The binder covers a patch of a lipocalin-like protein from Bacteroidota. On one side of this patch are threonine-rich strands with accessible backbone groups, and on the other a loop runs into a short helix, presenting tyrosine, arginine and tryptophan side chains.

Target sequence: MKYLPFIAIAMSLLSCSQQQEASSAATSTSPLTGTWKLLSAKSIQGKDTTITAPVAGQETIKIFNDSYFAFFTHDLNHGADSTATYGSGSGTYTLVKDVYSEHLEYCSYRGWENKDFSFVMQVSKDTITQSGIEKIDSLNINHEIVETYVRIR

Starting design, an 89-residue minibinder: NEELEKQVDKLIKQSKKLLKEAKKKAKGQEHKRKAFNLFLDTAQLAYEVKEAMKNADKMSDEQYSAKLKGWRADGRRIKAKLEALLAAQ

The binder's second helix supplies most of the interface and holds every position mutated below. Binder residues Q29, K32, R33 and F36 face the strands, while L40, D41, Q44 and Y47 face the target's Y109 to W112 segment. All structures and binding effects here come from computation rather than measurement. Each step makes a mutation in the working design, the best design so far, and is judged against it.

## Step 1: K32H

Binder K32 hydrogen bonds to the backbone of target T49 and rests against T50. Replacing it with histidine is predicted to be very harmful, and the lysine stays. The variant has no reliably modelled binding position, so its contacts are unknown. The shorter, stiffer histidine may be unable to reach the strand.

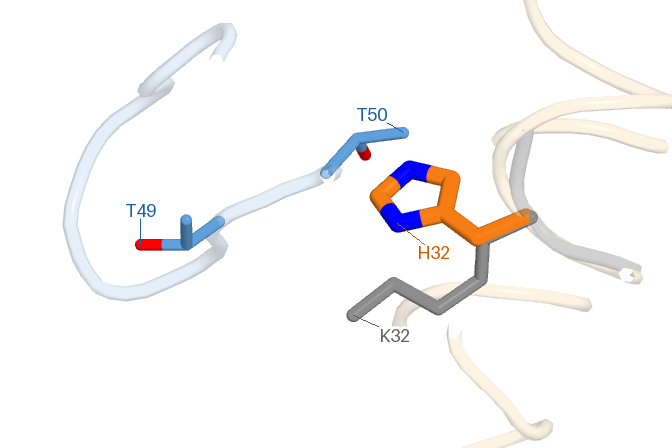
K32H laid onto the earlier design's pose near target T49 and T50, with the old side chain gray, the new one orange and target residues blue. Only one of the repeated predictions is pictured each time, with dashes for its possible hydrogen bonds; the text counts only contacts that most of the models share.

## Step 2: Y47M

Methionine replaces binder Y47, which lies against target R110, G111 and L139. Predicted affinity falls sharply, so the mutation is dropped. No dependable pose emerges, but a flexible chain is plausibly a poor substitute for a broad ring over this surface.

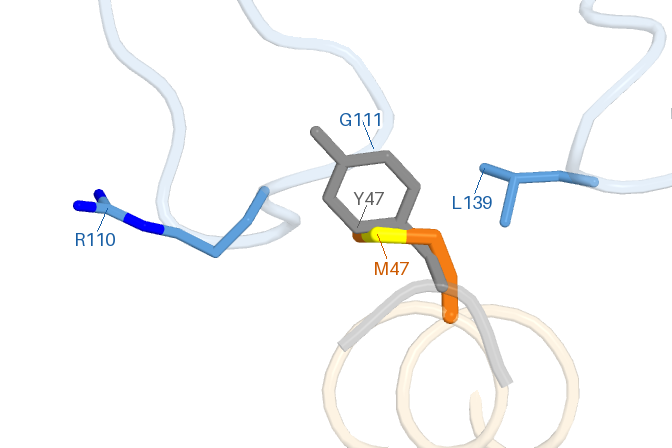
Y47M with target R110, G111 and L139.

## Step 3: Q29L

Binder Q29, which hydrogen bonds to the backbone of target T49 and I51 and touches I51, becomes leucine. The change is predicted to be neutral and is not carried forward.

Leucine keeps the I51 contact without the hydrogen bonds. Binder K32 also loses its bond to target T49, while binder F36 and F39 gain contacts with target T50 and I141, respectively. The added packing may offset the lost polar interactions.

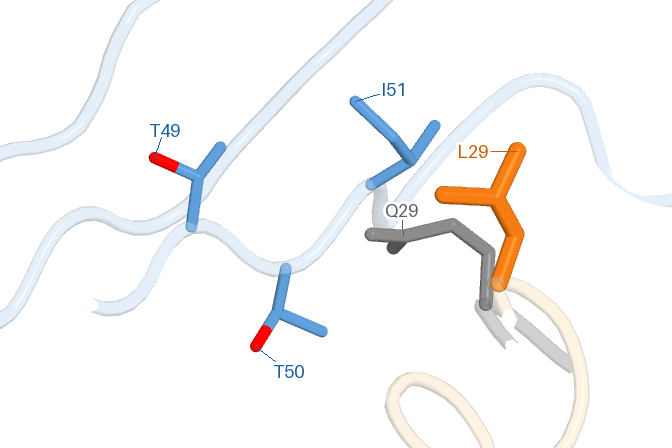
Q29L with target T49, T50 and I51.

## Step 4: Q44V

Binder Q44 sits against target Y109 and R110 and hydrogen bonds to the backbone of R110 and G111. Valine here is predicted to be deleterious and is set aside. Its placement is uncertain, though a side chain with no polar group cannot make those hydrogen bonds, which probably contributes.

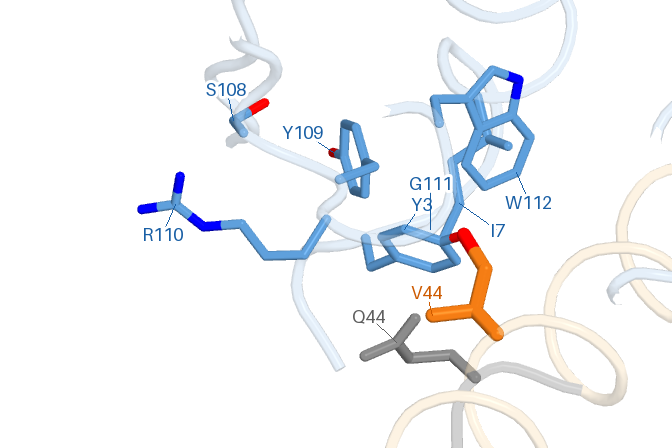
Q44V with the target segment S108 to W112.

## Step 5: Q44N

The same glutamine, bonded to the backbone of target R110 and G111, is shortened by one methylene to asparagine. Predicted affinity rises greatly, and Q44N enters the working design.

N44 keeps the backbone bonds and the contact with target Y109 but no longer leans on R110. Binder E48 now meets R110, and binder L40 reaches target I141. The shorter amide likely makes the same bonds with less flexibility to lose, and may let its neighbours settle closer.

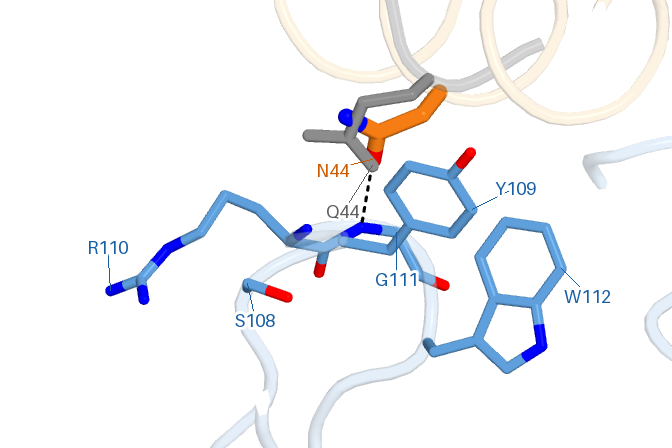
Q44N with target S108, Y109, R110, G111 and W112.

## Step 6: R33K

Binder R33 lies across target T52 and V55. Lysine, which carries the same charge, is predicted to be strongly deleterious, and arginine is retained. K33 still touches T52 and hydrogen bonds to the backbone of target P54, but it leaves V55. Positive charge alone appears insufficient here.

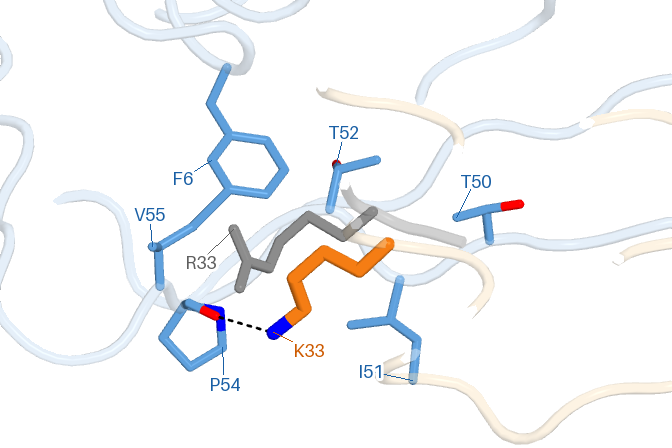
R33K with target T50, I51, T52, P54 and V55.

## Step 7: R33M

Methionine takes the place of binder R33 over target T52 and V55. Predicted affinity falls steeply, leaving the working design as it was.

M33 keeps those contacts and adds target I51, and binder K81 gains a contact with target T83. The contacts do not explain the loss. Arginine's polar, charged end may contribute something that nonpolar packing cannot replace.

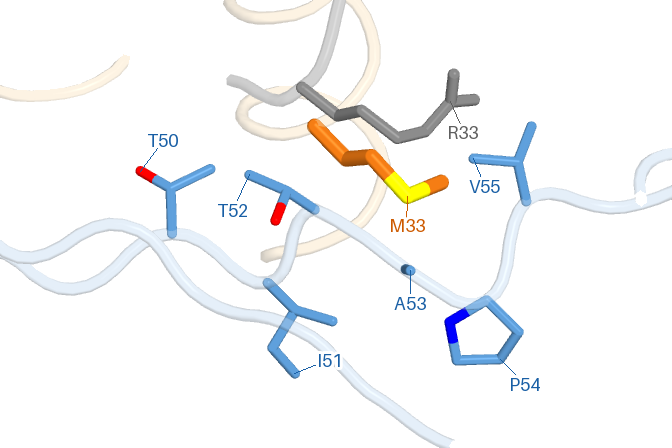
R33M with the target segment T50 to V55.

## Step 8: N44M

Binder N44, which touches target Y109 and bonds to the backbone of R110 and G111, is changed to methionine. This is predicted to be very harmful, so asparagine stays.

M44 spreads over target Y109 to W112 and L139, and binder A43 also reaches L139. However, the hydrogen bonds disappear, binder L40 leaves target Y109, and binder E48 leaves target R110. Wider packing apparently does not make up for covering backbone groups without bonding to them.

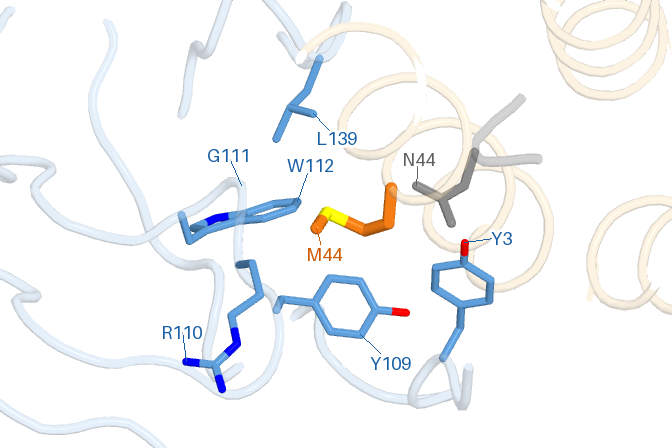
N44M with target Y109, R110, G111, W112 and L139.

## Step 9: E48D

Binder E48 rests against target R110. When it is shortened to aspartate, predicted affinity falls, and the mutation is discarded. D48 only grazes R110, suggesting that the acidic side chain needs glutamate's length to lie alongside the arginine.

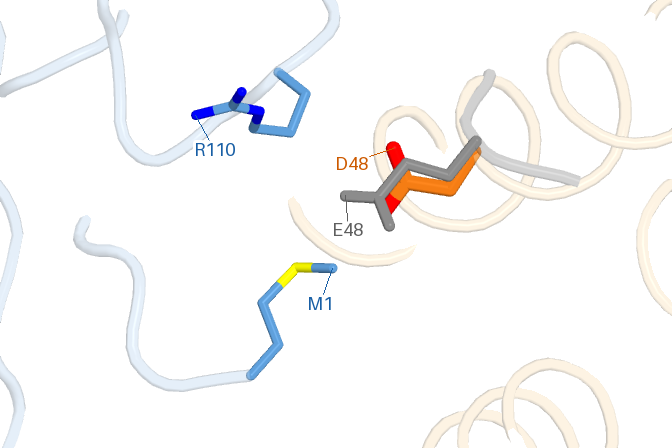
E48D with target M1 and R110.

## Step 10: N44W

Tryptophan replaces binder N44 beside target Y109 and the backbone of R110 and G111. The substitution is predicted to be highly deleterious and is not kept. The complex cannot be modelled with confidence. The large indole probably neither fits this spot nor reproduces the amide's bonds.

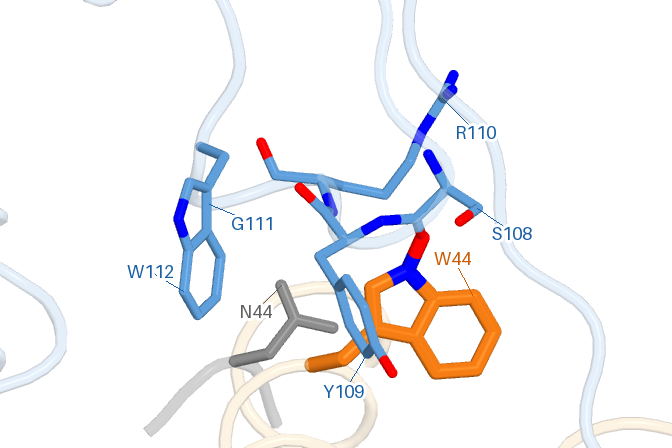
N44W with the target segment S108 to W112.

## Step 11: N44H

Binder N44, with its bonds to the backbone of target R110 and G111, is next exchanged for histidine. Predicted affinity falls, and N44 remains.

H44 touches target Y109 and R110 but makes no backbone hydrogen bonds. As with methionine, binder L40 and E48 lose their respective contacts with Y109 and R110. The site seems to call for the geometry of an amide as well as polarity.

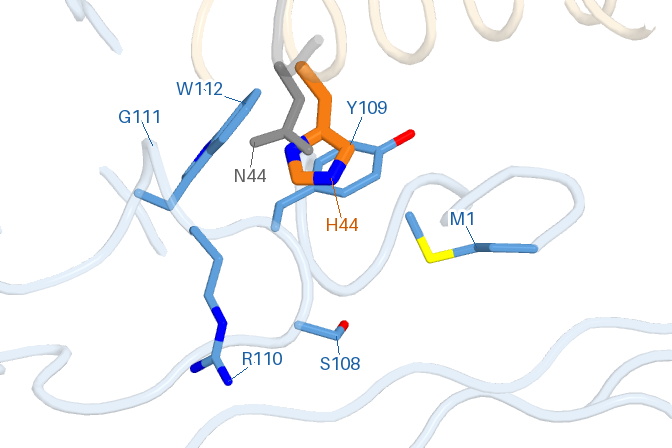
N44H with target S108, Y109, R110, G111 and W112.

## Step 12: R33W

Binder R33, lying on target T52 and V55, becomes tryptophan. The mutation is predicted to be severely harmful and is dropped. There is no trustworthy pose to inspect, but a rigid, bulky ring is likely a poor match for a place held by a long chain with a polar tip.

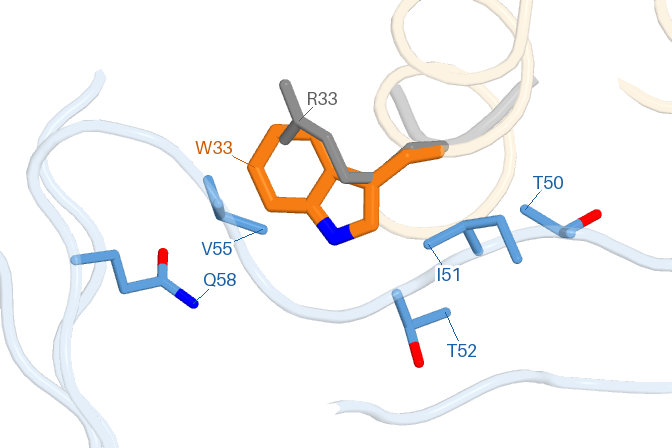
R33W with target T50, I51, T52, V55 and Q58.

## Step 13: K32N

Asparagine replaces binder K32, which bonds to the backbone of target T49 and touches T50. Predicted affinity falls a long way, so lysine is kept. As with histidine, the binding position is unresolved. Both replacements are shorter and lack a full positive charge, so reach, charge or both may matter.

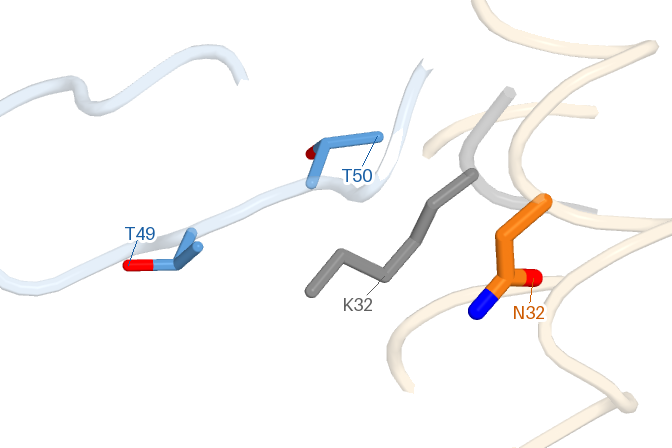
K32N with target T49 and T50.

## Step 14: R33Q

Glutamine is placed at binder position 33, where arginine contacts target T52 and V55. It is predicted to be harmful, though less so than the earlier replacements here, and is not adopted.

Q33 keeps V55, loses T52 and hydrogen bonds to the backbone of target I51 and P54. Its flat, polar end may partly imitate arginine's guanidinium group in a way that lysine, methionine and tryptophan do not.

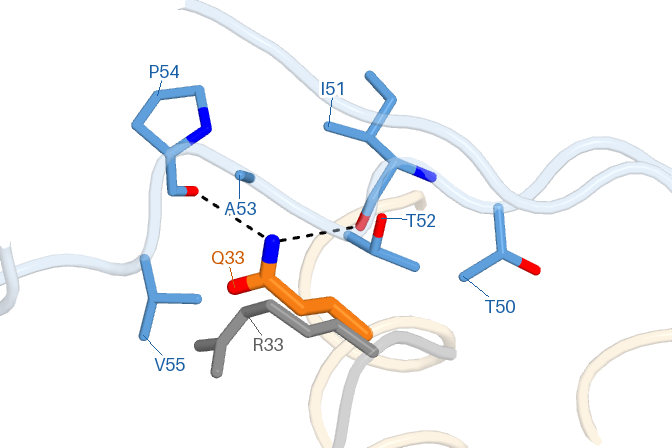
R33Q with the target segment T50 to V55.

## Step 15: E48Y

Binder E48, next to target R110, is changed to tyrosine. The result is predicted to be deleterious, and glutamate stays.

Y48 still touches R110 and bonds to the backbone of target S108, while binder F39 gains target I141. Elsewhere, binder K23 loses target D48, binder K32 loses its bond to target T49, and binder L40 leaves I141. Removing the negative charge beside R110, or shifting the helix to fit the ring, may outweigh the new bond.

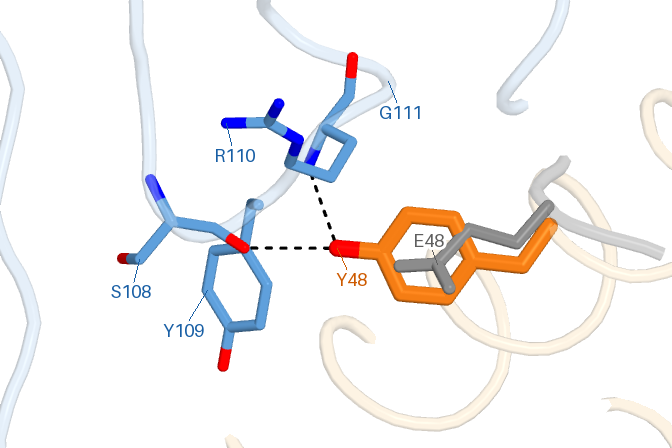
E48Y with target S108, Y109, R110 and G111.

## Step 16: Q29R

Arginine replaces binder Q29, the hydrogen-bonding partner of the backbone at target T49 and I51. Predicted affinity falls, and the working design is unchanged.

R29 touches I51 without those bonds. Binder F36 gains target T50, and binder F39 takes over from L40 at target I141. Leucine gave up the same bonds at no predicted cost, so arginine's size or charge, or the lost L40 contact, is the likelier cause.

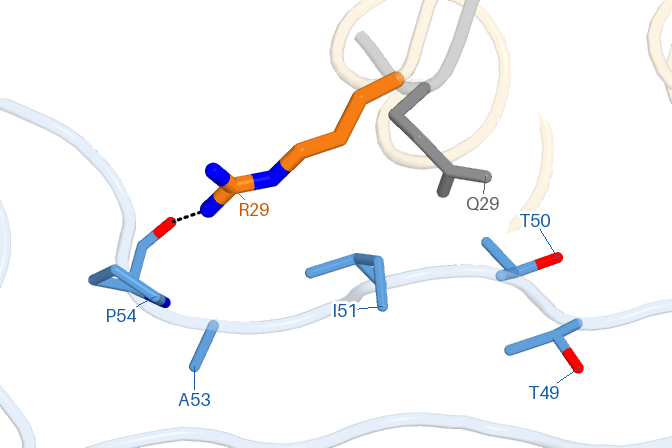
Q29R with target T49, T50, I51, A53 and P54.

## Step 17: D41A

Binder D41 hydrogen bonds to target Y109. Trimming it to alanine is predicted to be beneficial, and D41A joins Q44N in the working design.

A41 scarcely reaches Y109. Binder F39 gains target I141, while binder K23 leaves target D48, binder K32 loses its bond to target T49, and binder L40 leaves Y109. These contacts do not readily explain the gain. Stripping water from the aspartate may have cost more than its hydrogen bond returned.

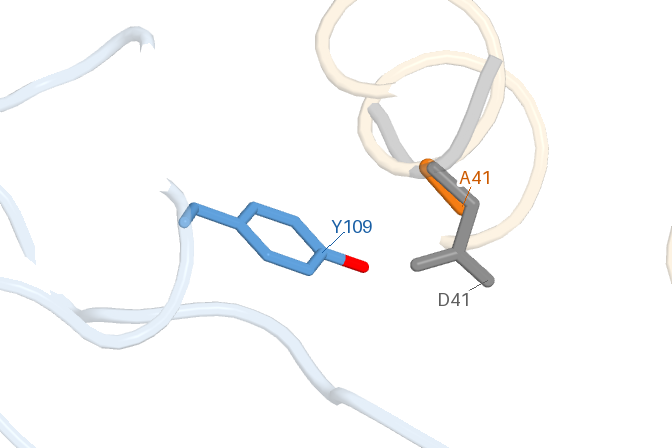
D41A with target Y109.

## Step 18: F39K

Binder F39, now resting on target I141, becomes lysine. Predicted affinity rises, and the mutation is carried forward.

K39 only brushes target Q45, so no strong new contact accounts for the result. The position may lie at the rim of the interface, where a flexible, charged side chain suits the water better than a phenyl ring does.

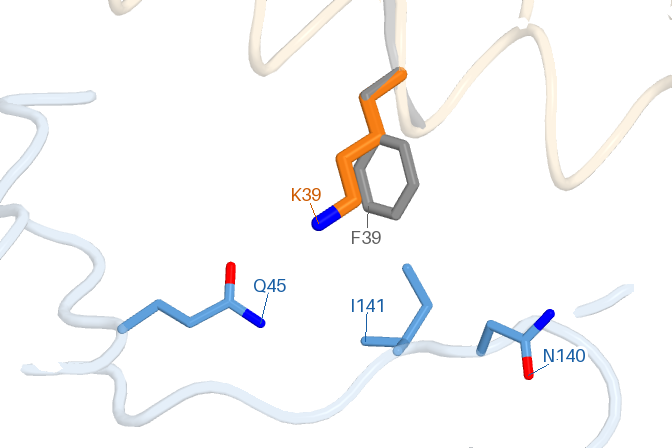
F39K with target Q45, N140 and I141.

## The resulting design

The best design overall carries Q44N, D41A and F39K. It is predicted to bind far better than the starting design, and its interface is modelled with confidence.

Final sequence: NEELEKQVDKLIKQSKKLLKEAKKKAKGQEHKRKAFNLKLATANLAYEVKEAMKNADKMSDEQYSAKLKGWRADGRRIKAKLEALLAAQ

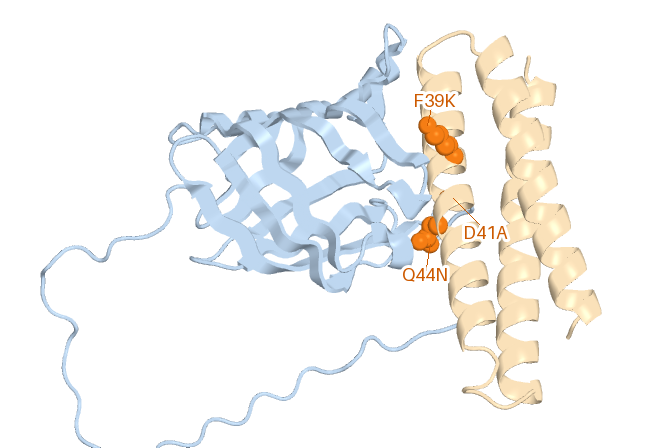
The whole final complex, with the target pale blue, the binder pale orange and the side chains changed by F39K, D41A and Q44N as orange spheres.

## What this target wants from a binder

The predictions favor a helix that spans the target's strands and its Y109 to W112 segment. At binder position 44 they favor a short amide bonded to the backbone of target R110 and G111: asparagine does much better than glutamine, and nonpolar or ring-bearing replacements do poorly. Nearby, they favor tyrosine at 47 over target R110, G111 and L139, and glutamate at 48 alongside R110.

On the strand side, the predictions favor long, basic side chains. Binder K32 touches target T50 and forms a salt bridge with D48 in the final model, and binder R33 covers target T52 and V55, where even lysine is a poor substitute. Position 29 accepts glutamine or leucine, but arginine is disfavored. In the middle, binder F36 sits on target S43, T52 and H143, and binder L40 on target W112, although neither was mutated to test its importance.

Binder positions 39 and 41 seem to need little contact, with lysine and alanine preferred to the original phenylalanine and aspartate. The changes to avoid are replacing K32, R33 or Y47, and trading the backbone bonds at 44 for bulk, even when the new side chain touches more of the target.